# Substitutions in a minibinder against an Acetobacter HNH endonuclease

Target, an HNH endonuclease from Acetobacter (possibly a single domain): MDVHLVPRMNTSSVRNRLECFSCHRMLPEAQFSIIDGSYNHCISYLIVSGYCRRCQKQIRSGADLSEMPPKLVTWLDKLYSAARSSRRGRGIFCGISKEDVYNLWIKQKGKCALTDVEMQYSGIGKNPLGASLDRIDSSLNYTPNNIQLVCWVVNQMKNNMTMEQFMLWVHRLAQHDDNVRNEA

Starting minibinder, 67 residues: GLSPSEESEELRKALRKALKSKYKSVKKGYDEVMAGEVGELTDEQKAKLKALFDAFEARYEQQMALL

Modelled complex:
């Protein structure tokens, strides 16, 4: 993953200079998109893109625009935002960028990874064929090698409680019932 | 609070409700797709989707039988 880990300082972030991994210029931190951040009482960190805004725009322009209508970009951006927020809600680290999600769509030719069905990016409410972002291995974080796009209904079928998770609950229930019976 | 036996039964009830709610939502979407209401699928695409749904349904039935 091509990112900078930047300590957050009391001074302006524009005074910090980072190397762009594409053009190799040392640029102000403000020239790099913020991907994520962390804070505690002692230090704060930002995770920022390894590519400056100019190079990132050129990469998108050269690779993505002919197949990326604005409504699709908006839809995919929402999928990225949901993945990014999973750290706060579920403790899942988001180690992908918006570009990684766009590249999935291009690589998959807009088709669901598991059914080959053409995915949609429109509709009111839940669209069973709407594109959704899936972790290939749900026990691992969002990383470029652990993501795929699938239809929403397929995502729901795949990501229901696993039999392993369910059996943990069944064992807890059986032990609890046995303890109650033995104490009666 | 609830006794241990009552807590166990409340957990089972909550799990059944959650599993049934998920099953109904997924089946609704599956049925809409298979009926051609949302998009057009080839026979091969339908077969892949059916295989995924059948596995999901079988898992649901196993879970419900254990609760």
């Amino acid at each position: 993953m091509d990112v900078h880990l930047v300590p957050r300082m009391n001074t302006s972030s524009v005074r910090n200079r980072l190397e762009c991994f594409s053009c190799h210029r040392m640029l102000p931190e403000a020239q790099f998109s913020i991907i994520d951040g962390s804070y505690n009482h002692c230090i704060s960190y930002l995770i920022v893109s390894g590519y400056c805004r100019r190079c990132q725009k050129q990469i998108r322009s050269g690779a993505d625009l002919s197949e990326m209508p604005p409504k699709l970009v908006t839809w995919l951006d929402k999928l990225y935002s949901a993945a990014r927020s999973s750290r706060r809600g579920r403790g899942i680290f988001c180690g992908i960028s918006k570009e990684d999600v766009y590249n999935l769509w291009i690589k998959q030719k807009g088709k669901c990874a598991l059914t080959d069905v053409e995915m949609q990016y429109s509709g009111i409410g839940k669209n069973p064929l709407g594109a959704s972002l899936d972790r290939i291995d749900s026990s691992l974080n969002y990383t470029p090698n652990n993501i795929q796009l699938v239809c929403w209904v397929v995502n729901q079928m795949k990501n229901n409680m696993t039999m392993e998770q369910f059996m943990l609950w069944v064992h807890r229930l059986a032990q609890h019932d046995d303890n109650v019976r033995n104490e009666a | 609070g609830l006794s241990p036996s009552e807590e166990s039964e409340e957990l089972r009830k909550a799990l059944r409700k959650a599993l049934k709610s998920k099953y109904k939502s997924v089946k609704k979407g599956y049925d809409e797709v298979m009926a051609g209401e949302v998009g057009e699928l080839t026979d091969e695409q339908k077969a892949k989707l059916k295989a995924l749904f059948d596995a999901f349904e079988a898992r649901y039935e196993q879970q419900m039988a254990l609760l």

The binder laid two helices and their connecting loop across the site. Target Val154, Met157, Met163, Phe166 and Leu173 offered a nonpolar surface, with Asp177 toward one end and the target loops carrying Thr115 to Gln120, Pro128 and Leu129 at the other.

All complex structures were predicted, and effects on binding were computed from those models rather than measured. Each mutant was compared with the parent sequence, the best design up to that point.

## Helix 1 against the target helices

The double mutant S25F, Y30Q ranked far lower than the parent sequence and could not be placed reliably on the target. Binder Ser25 had only grazed target Lys126 and Trp152, while binder Tyr30 had rested on target Met157. Either added bulk or the lost aromatic contact could have been responsible.

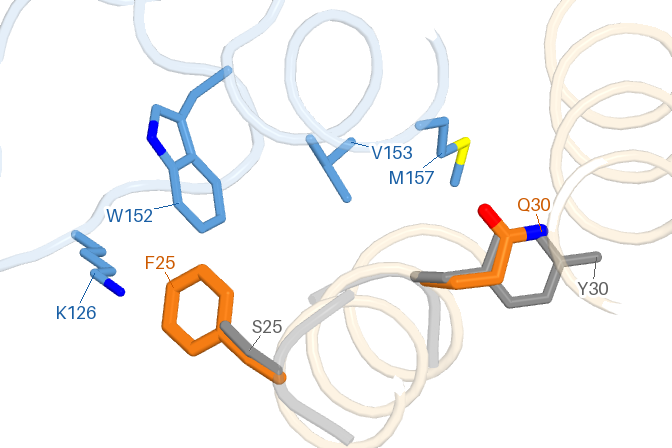
S25F and Y30Q overlaid on the parent pose near target Lys126, Trp152, Val153 and Met157, with old side chains gray, new ones orange and target residues blue. In every panel, a dashed line is a polar contact in that particular model; the discussion ignores those that don't recur across predictions.

E7L was predicted to bind much worse. Binder Glu7 had brushed target His176, and leucine made only glancing contact with target Val170, Asp177 and Arg181. Binder Leu19 gained target Phe166, but binder Arg12 lost both its packing against target Leu173 and its salt bridge to Asp177, which may have been the greater cost.

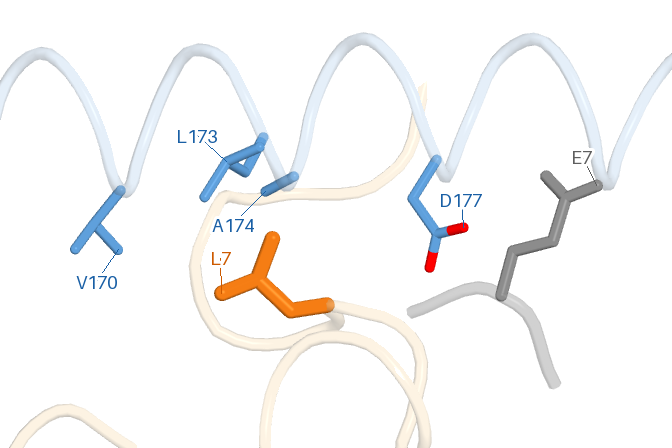
E7L, with the parent overlaid on the mutant pose, beside target Val170, Leu173, Ala174 and Asp177.

S8N gave a large predicted loss. Binder Ser8 had hydrogen-bonded to target Asp177, and the mutant had no dependable binding mode. Asparagine can also donate hydrogen bonds, so the small size or geometry of serine probably mattered.

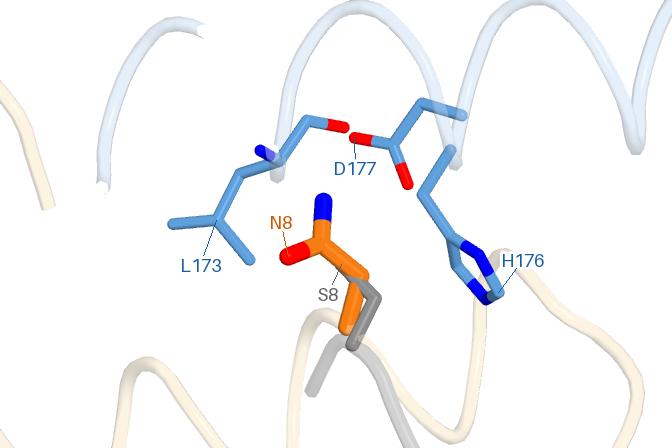
S8N overlaid on the parent pose, with target Leu173, His176 and Asp177.

## Both helices along the methionine-rich surface and its rim

With L52M and Q63F, both in helix 2, predicted affinity was far lower. Binder Met52 kept the contact with target Val154 and added Leu114. Binder Phe63 lay against target Met161, Met163 and Phe166, but could not make glutamine's hydrogen bond to the Met161 backbone, and binder Arg59 lost target Met163. The missing bond was a plausible cause, although the two substitutions were not separated.

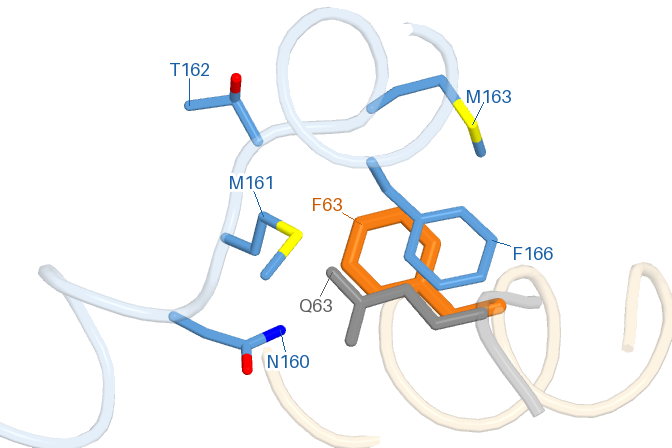
Q63F beside target Asn160, Met161, Thr162, Met163 and Phe166.

Another helix 2 pair, Q45L and F56W, was predicted to be severely damaging. Binder Gln45 had touched target Asp116 and Val117 and hydrogen-bonded to the Asp116 backbone, while binder Phe56 had covered target Met157 and Asn160. Leucine lacks the amide for that bond and tryptophan needs more room, but no trustworthy complex emerged to show which mattered.

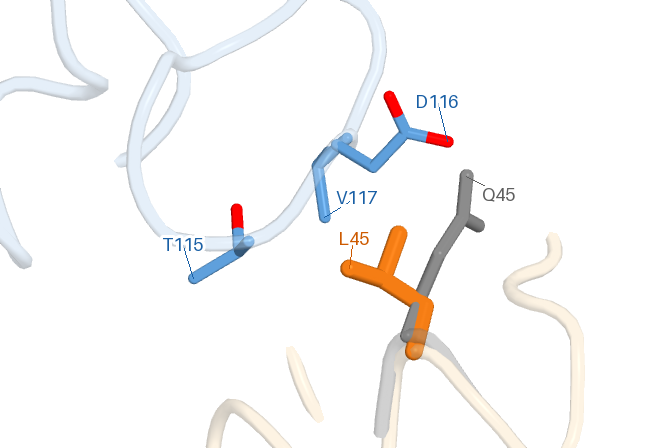
Q45L overlaid on the parent pose, with target Thr115, Asp116 and Val117.

K22L with E32K, in helix 1, ranked much lower. Binder Lys22 had hydrogen-bonded to target Gln156, whereas leucine scarcely reached Gln156 and Thr162. Binder Glu32 had skimmed target Pro128, and lysine found no steady partner. Elsewhere, binder Arg12 lost target Leu173 and binder Gln63 lost its backbone hydrogen bond, suggesting a disturbance across both helices.

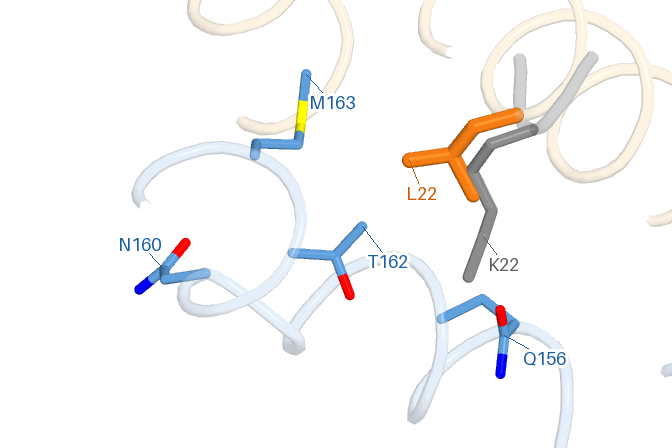
K22L near target Gln156, Asn160, Thr162 and Met163.

Q63W was predicted to bind worse. The indole kept target Met163 and Phe166 and added Met167, while binder Leu66 shifted from target Phe166 to Val170. The hydrogen bond to the target Met161 backbone disappeared, and the extra nonpolar surface apparently did not make up for it.

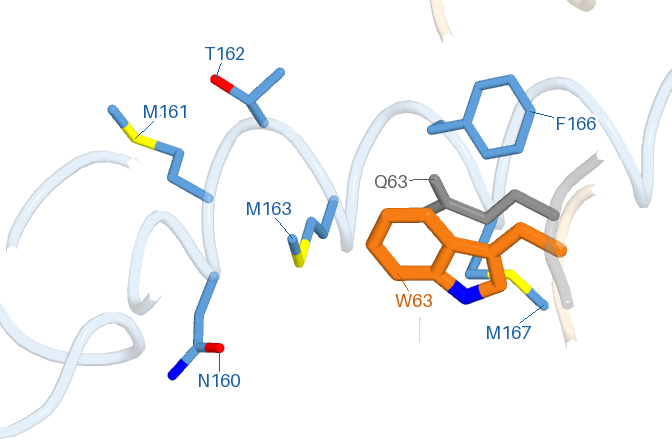
Q63W with target Asn160 to Met163, Phe166 and Met167.

Combining V33I with Q45N brought a large predicted loss and left the binder's placement uncertain. Binder Val33, late in helix 1, had sat against target Pro128 and Leu129. Isoleucine may have crowded that spot, or the shorter amide of binder Asn45 may have fallen short of the target Asp116 backbone.

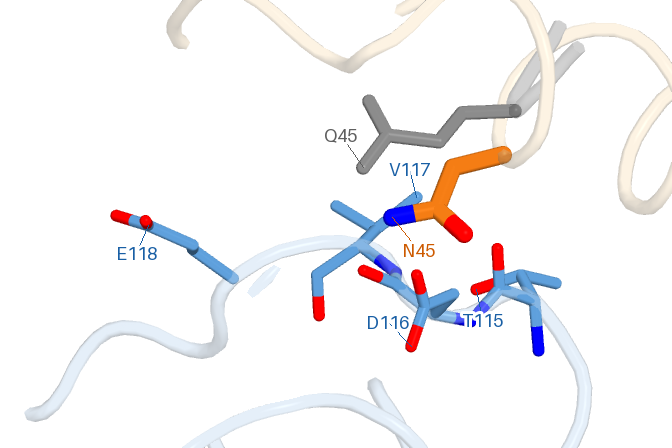
Q45N overlaid on the parent pose, with target Thr115 to Glu118.

F56K ranked far lower, with no convincing docked arrangement. It replaced the binder ring lying on target Met157 and Asn160 with a flexible, charged chain. Binder Val26, Tyr30, Leu49 and Phe53 also surrounded target Met157, so lysine probably suited this largely nonpolar cluster poorly.

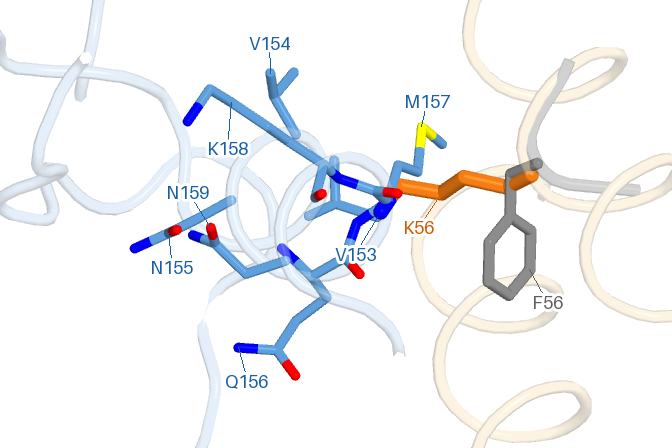
F56K overlaid on the parent pose, with target Val153 to Asn159.

Predicted affinity was much lower for L15N with K48I, and the model did not settle on a complex. Binder Leu15 in helix 1 had lightly touched target Trp169, and binder Lys48 in helix 2 had leaned on target Thr115. Asparagine is more polar than leucine, and both new residues favor helices less than the old ones, so either could have contributed.

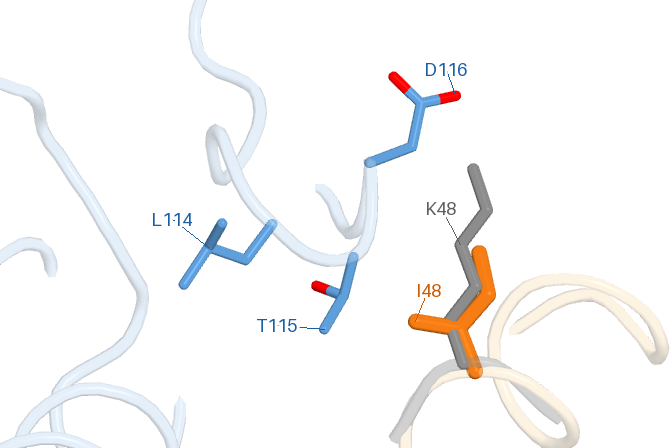
K48I overlaid on the parent pose, with target Leu114, Thr115 and Asp116.

Q63I was predicted to be highly damaging. Isoleucine contacted target Met163, Phe166 and Met167, but binder Phe56 lost target Asn160, and binder Leu66 and Leu67 both lost target Phe166. Phenylalanine, tryptophan and isoleucine had each given up the bond to the target Met161 backbone, which suggested that glutamine helped hold the end of helix 2 in position.

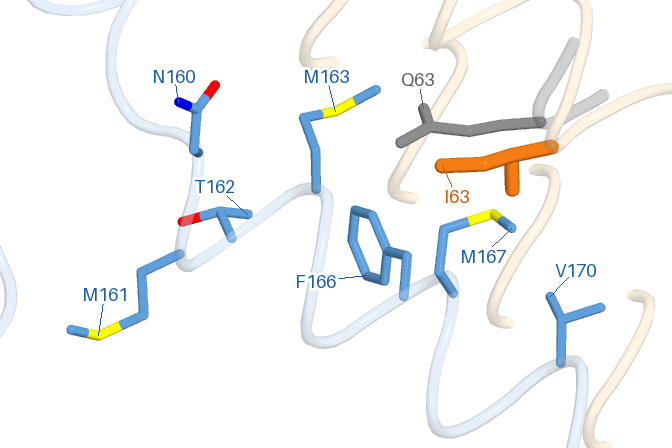
Q63I among target Asn160 to Met163, Phe166, Met167 and Val170.

L15V ranked about level with the parent sequence and was not carried forward. Valine packed against target Trp169, which leucine had only grazed. A smaller nonpolar residue seemed acceptable here, though the contact brought no predicted gain.

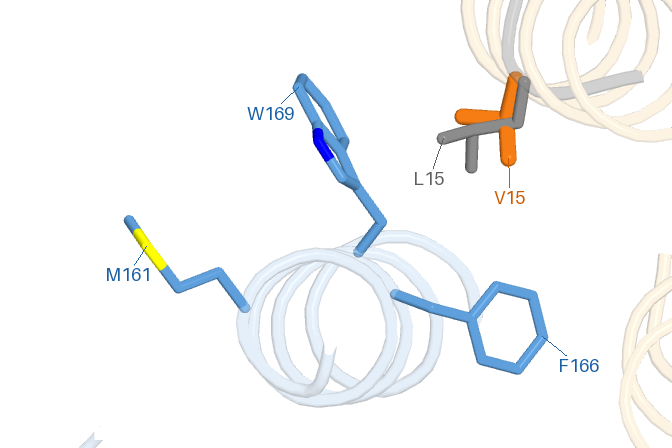
L15V beside target Met161, Phe166 and Trp169.

The V26I, F56W mutant was predicted to bind far worse, and its position on the target was unresolved. Binder Val26 in helix 1 had contacted target Gln156 and Met157, sharing the latter with binder Phe56. Both substitutions added bulk around the same methionine and may have overfilled the space.

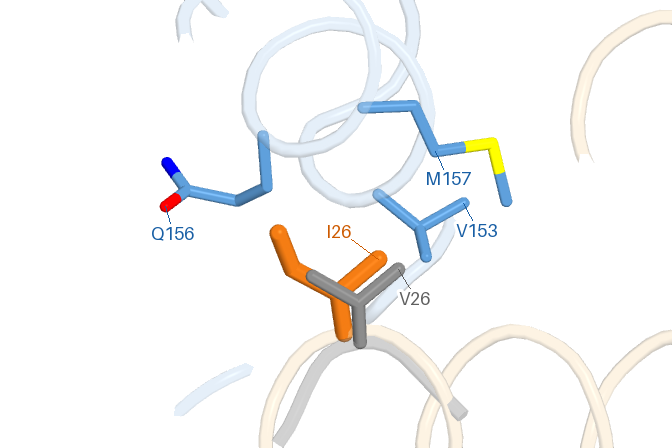
V26I overlaid on the parent pose, with target Val153, Gln156 and Met157.

## The Thr115 loop, Met157 and Leu173 of the target

Q45L together with K48M ranked far lower. No reliable complex remained in which to follow binder Gln45's bond to the target Asp116 backbone or binder Lys48's contact with target Thr115. Every mutant replacing Gln45 had fared badly, consistent with a role for that bond, but each had carried a second substitution.

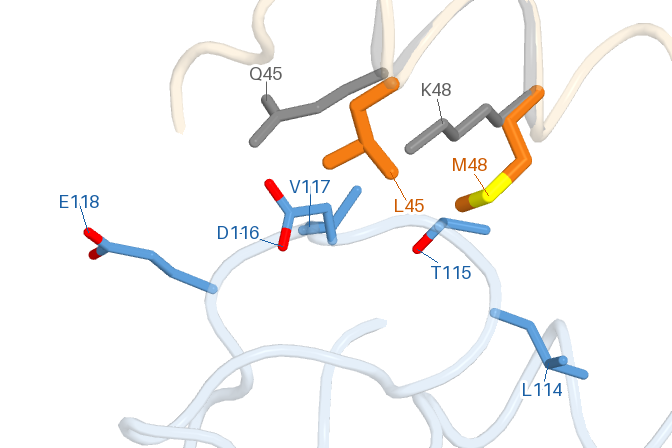
Q45L and K48M overlaid on the parent pose, with target Leu114 to Glu118.

K48R was predicted to be tolerated, with essentially no change in rank, and the parent sequence kept its lysine. Arginine lay against target Thr115 as lysine had, presumably because both offer a long aliphatic stem with a charged tip.

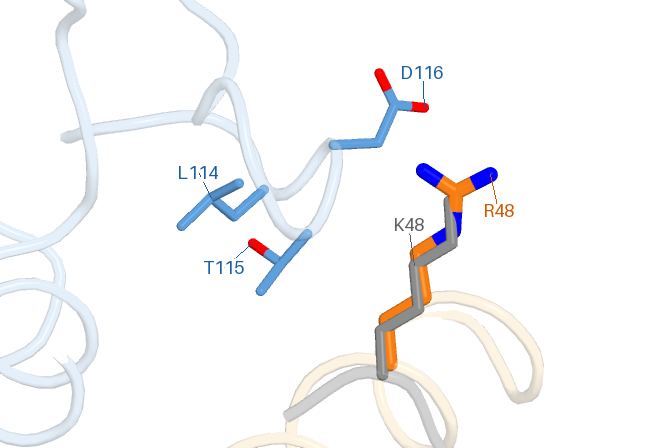
K48R next to target Leu114, Thr115 and Asp116.

Pairing L11F with F56W produced a large predicted loss and no credible binding mode. Binder Leu11 in helix 1 had rested on target Leu173, and binder Phe56 on target Met157 and Asn160. Crowding was possible at either site. All the mutants containing F56W had ranked far lower, although it was never tested alone.

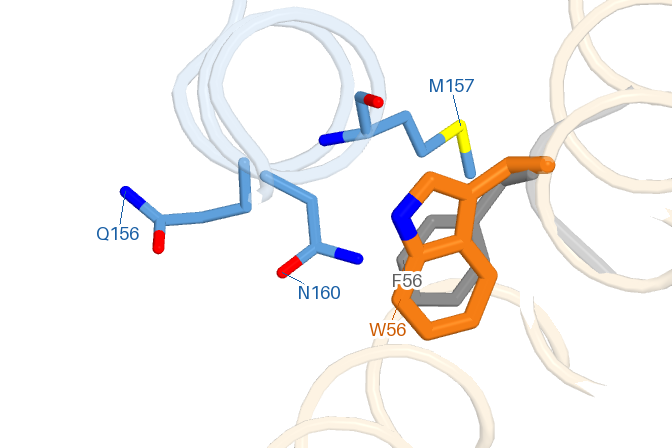
F56W overlaid on the parent pose, with target Gln156, Met157 and Asn160.

## The Pro128 loop and Phe166 patch of the target

G29A ranked higher and became the new parent sequence. Binder Gly29 in helix 1 had hardly reached target Pro128 and Val153, whereas alanine packed against both. The methyl group probably filled a small gap, and alanine's stronger helix preference may also have helped.

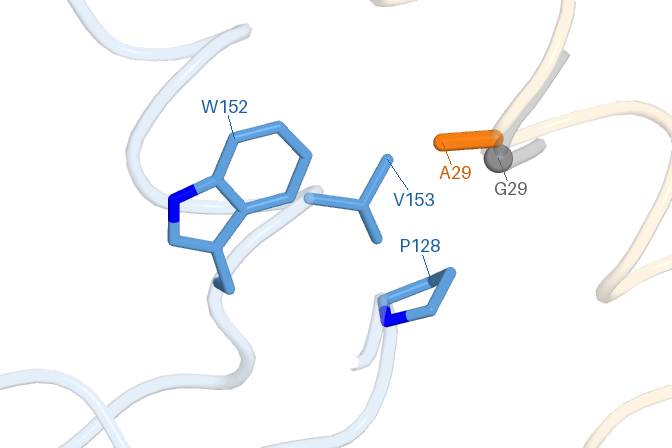
G29A with target Pro128, Trp152 and Val153.

Adding V38Y and L66M to the Ala29 parent sequence was predicted to be advantageous, and both were kept. In the binder loop, Tyr38 retained valine's backbone hydrogen bond to target Gln120 and its packing against Pro128 and Leu129. At the end of helix 2, binder Met66 kept target Phe166 and extended to Met167.

Other contacts shifted too. Binder Leu19 gained target Met161, binder Lys22 gained packing against target Asn160, and binder Ala29 lost target Val153. Binder Arg59 traded its contact with target Met163 for a hydrogen bond to the Met161 backbone. The predicted gain may have come from this wider resettling, and neither substitution could be credited alone.

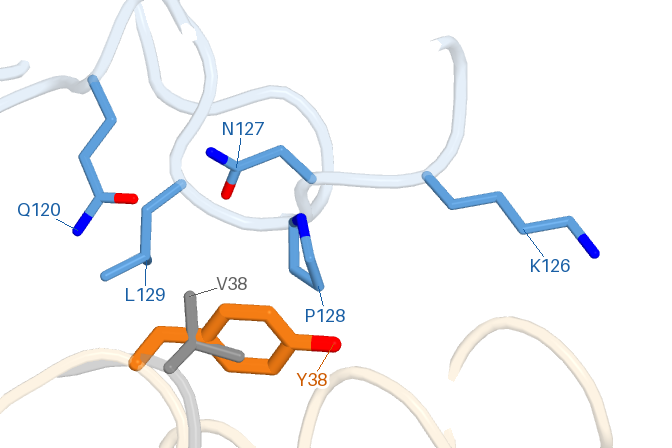
V38Y beside target Gln120 and Lys126 to Leu129.

## The interface as a whole

The best design carried G29A, V38Y and L66M. It ranked far higher than the starting minibinder, and its interface was predicted with confidence.

Final sequence: GLSPSEESEELRKALRKALKSKYKSVKKAYDEVMAGEYGELTDEQKAKLKALFDAFEARYEQQMAML

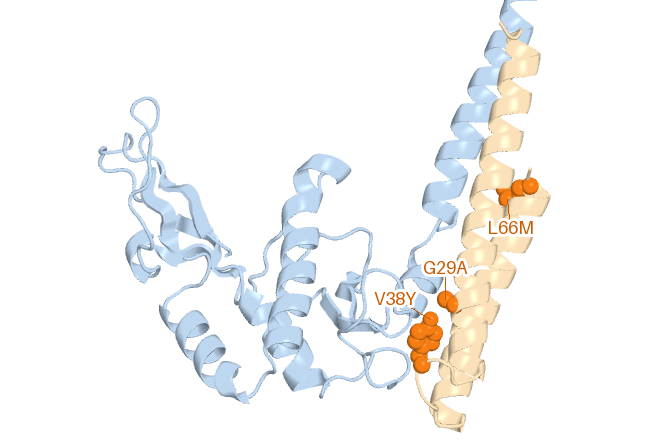
The whole final complex, with the target pale blue, the binder pale orange and the side chains changed by G29A, V38Y and L66M as orange spheres.

The predictions favored a closely fitted nonpolar center, with binder Tyr30, Leu49, Phe53 and Phe56 around target Met157 and binder Leu52 on target Val154. To one side, binder Ala29, Val33 and Tyr38 covered the target Pro128 loop. To the other, binder Leu19, Met66 and Leu67 met target Phe166. Alanine was preferred to glycine at binder position 29, while Tyr38 and Met66 were supported only as a pair. Binder position 15 accepted leucine or valine, and position 48 lysine or arginine.

The models also favored keeping specific polar side chains around that center. Binder Ser8 and Arg12 paired with target Asp177, binder Gln63 and Arg59 with the target backbone at Met161, and binder Gln45 with the target backbone at Asp116. Single substitutions supported Ser8 and Gln63 most directly.

The predictions argued against hydrophobic replacements for binder Gln63 or Glu7, asparagine at position 8 and lysine at position 56. Less certainly, they disfavored larger side chains around target Met157. Extra nonpolar contact was not predicted to pay off where it cost a hydrogen bond to the target backbone.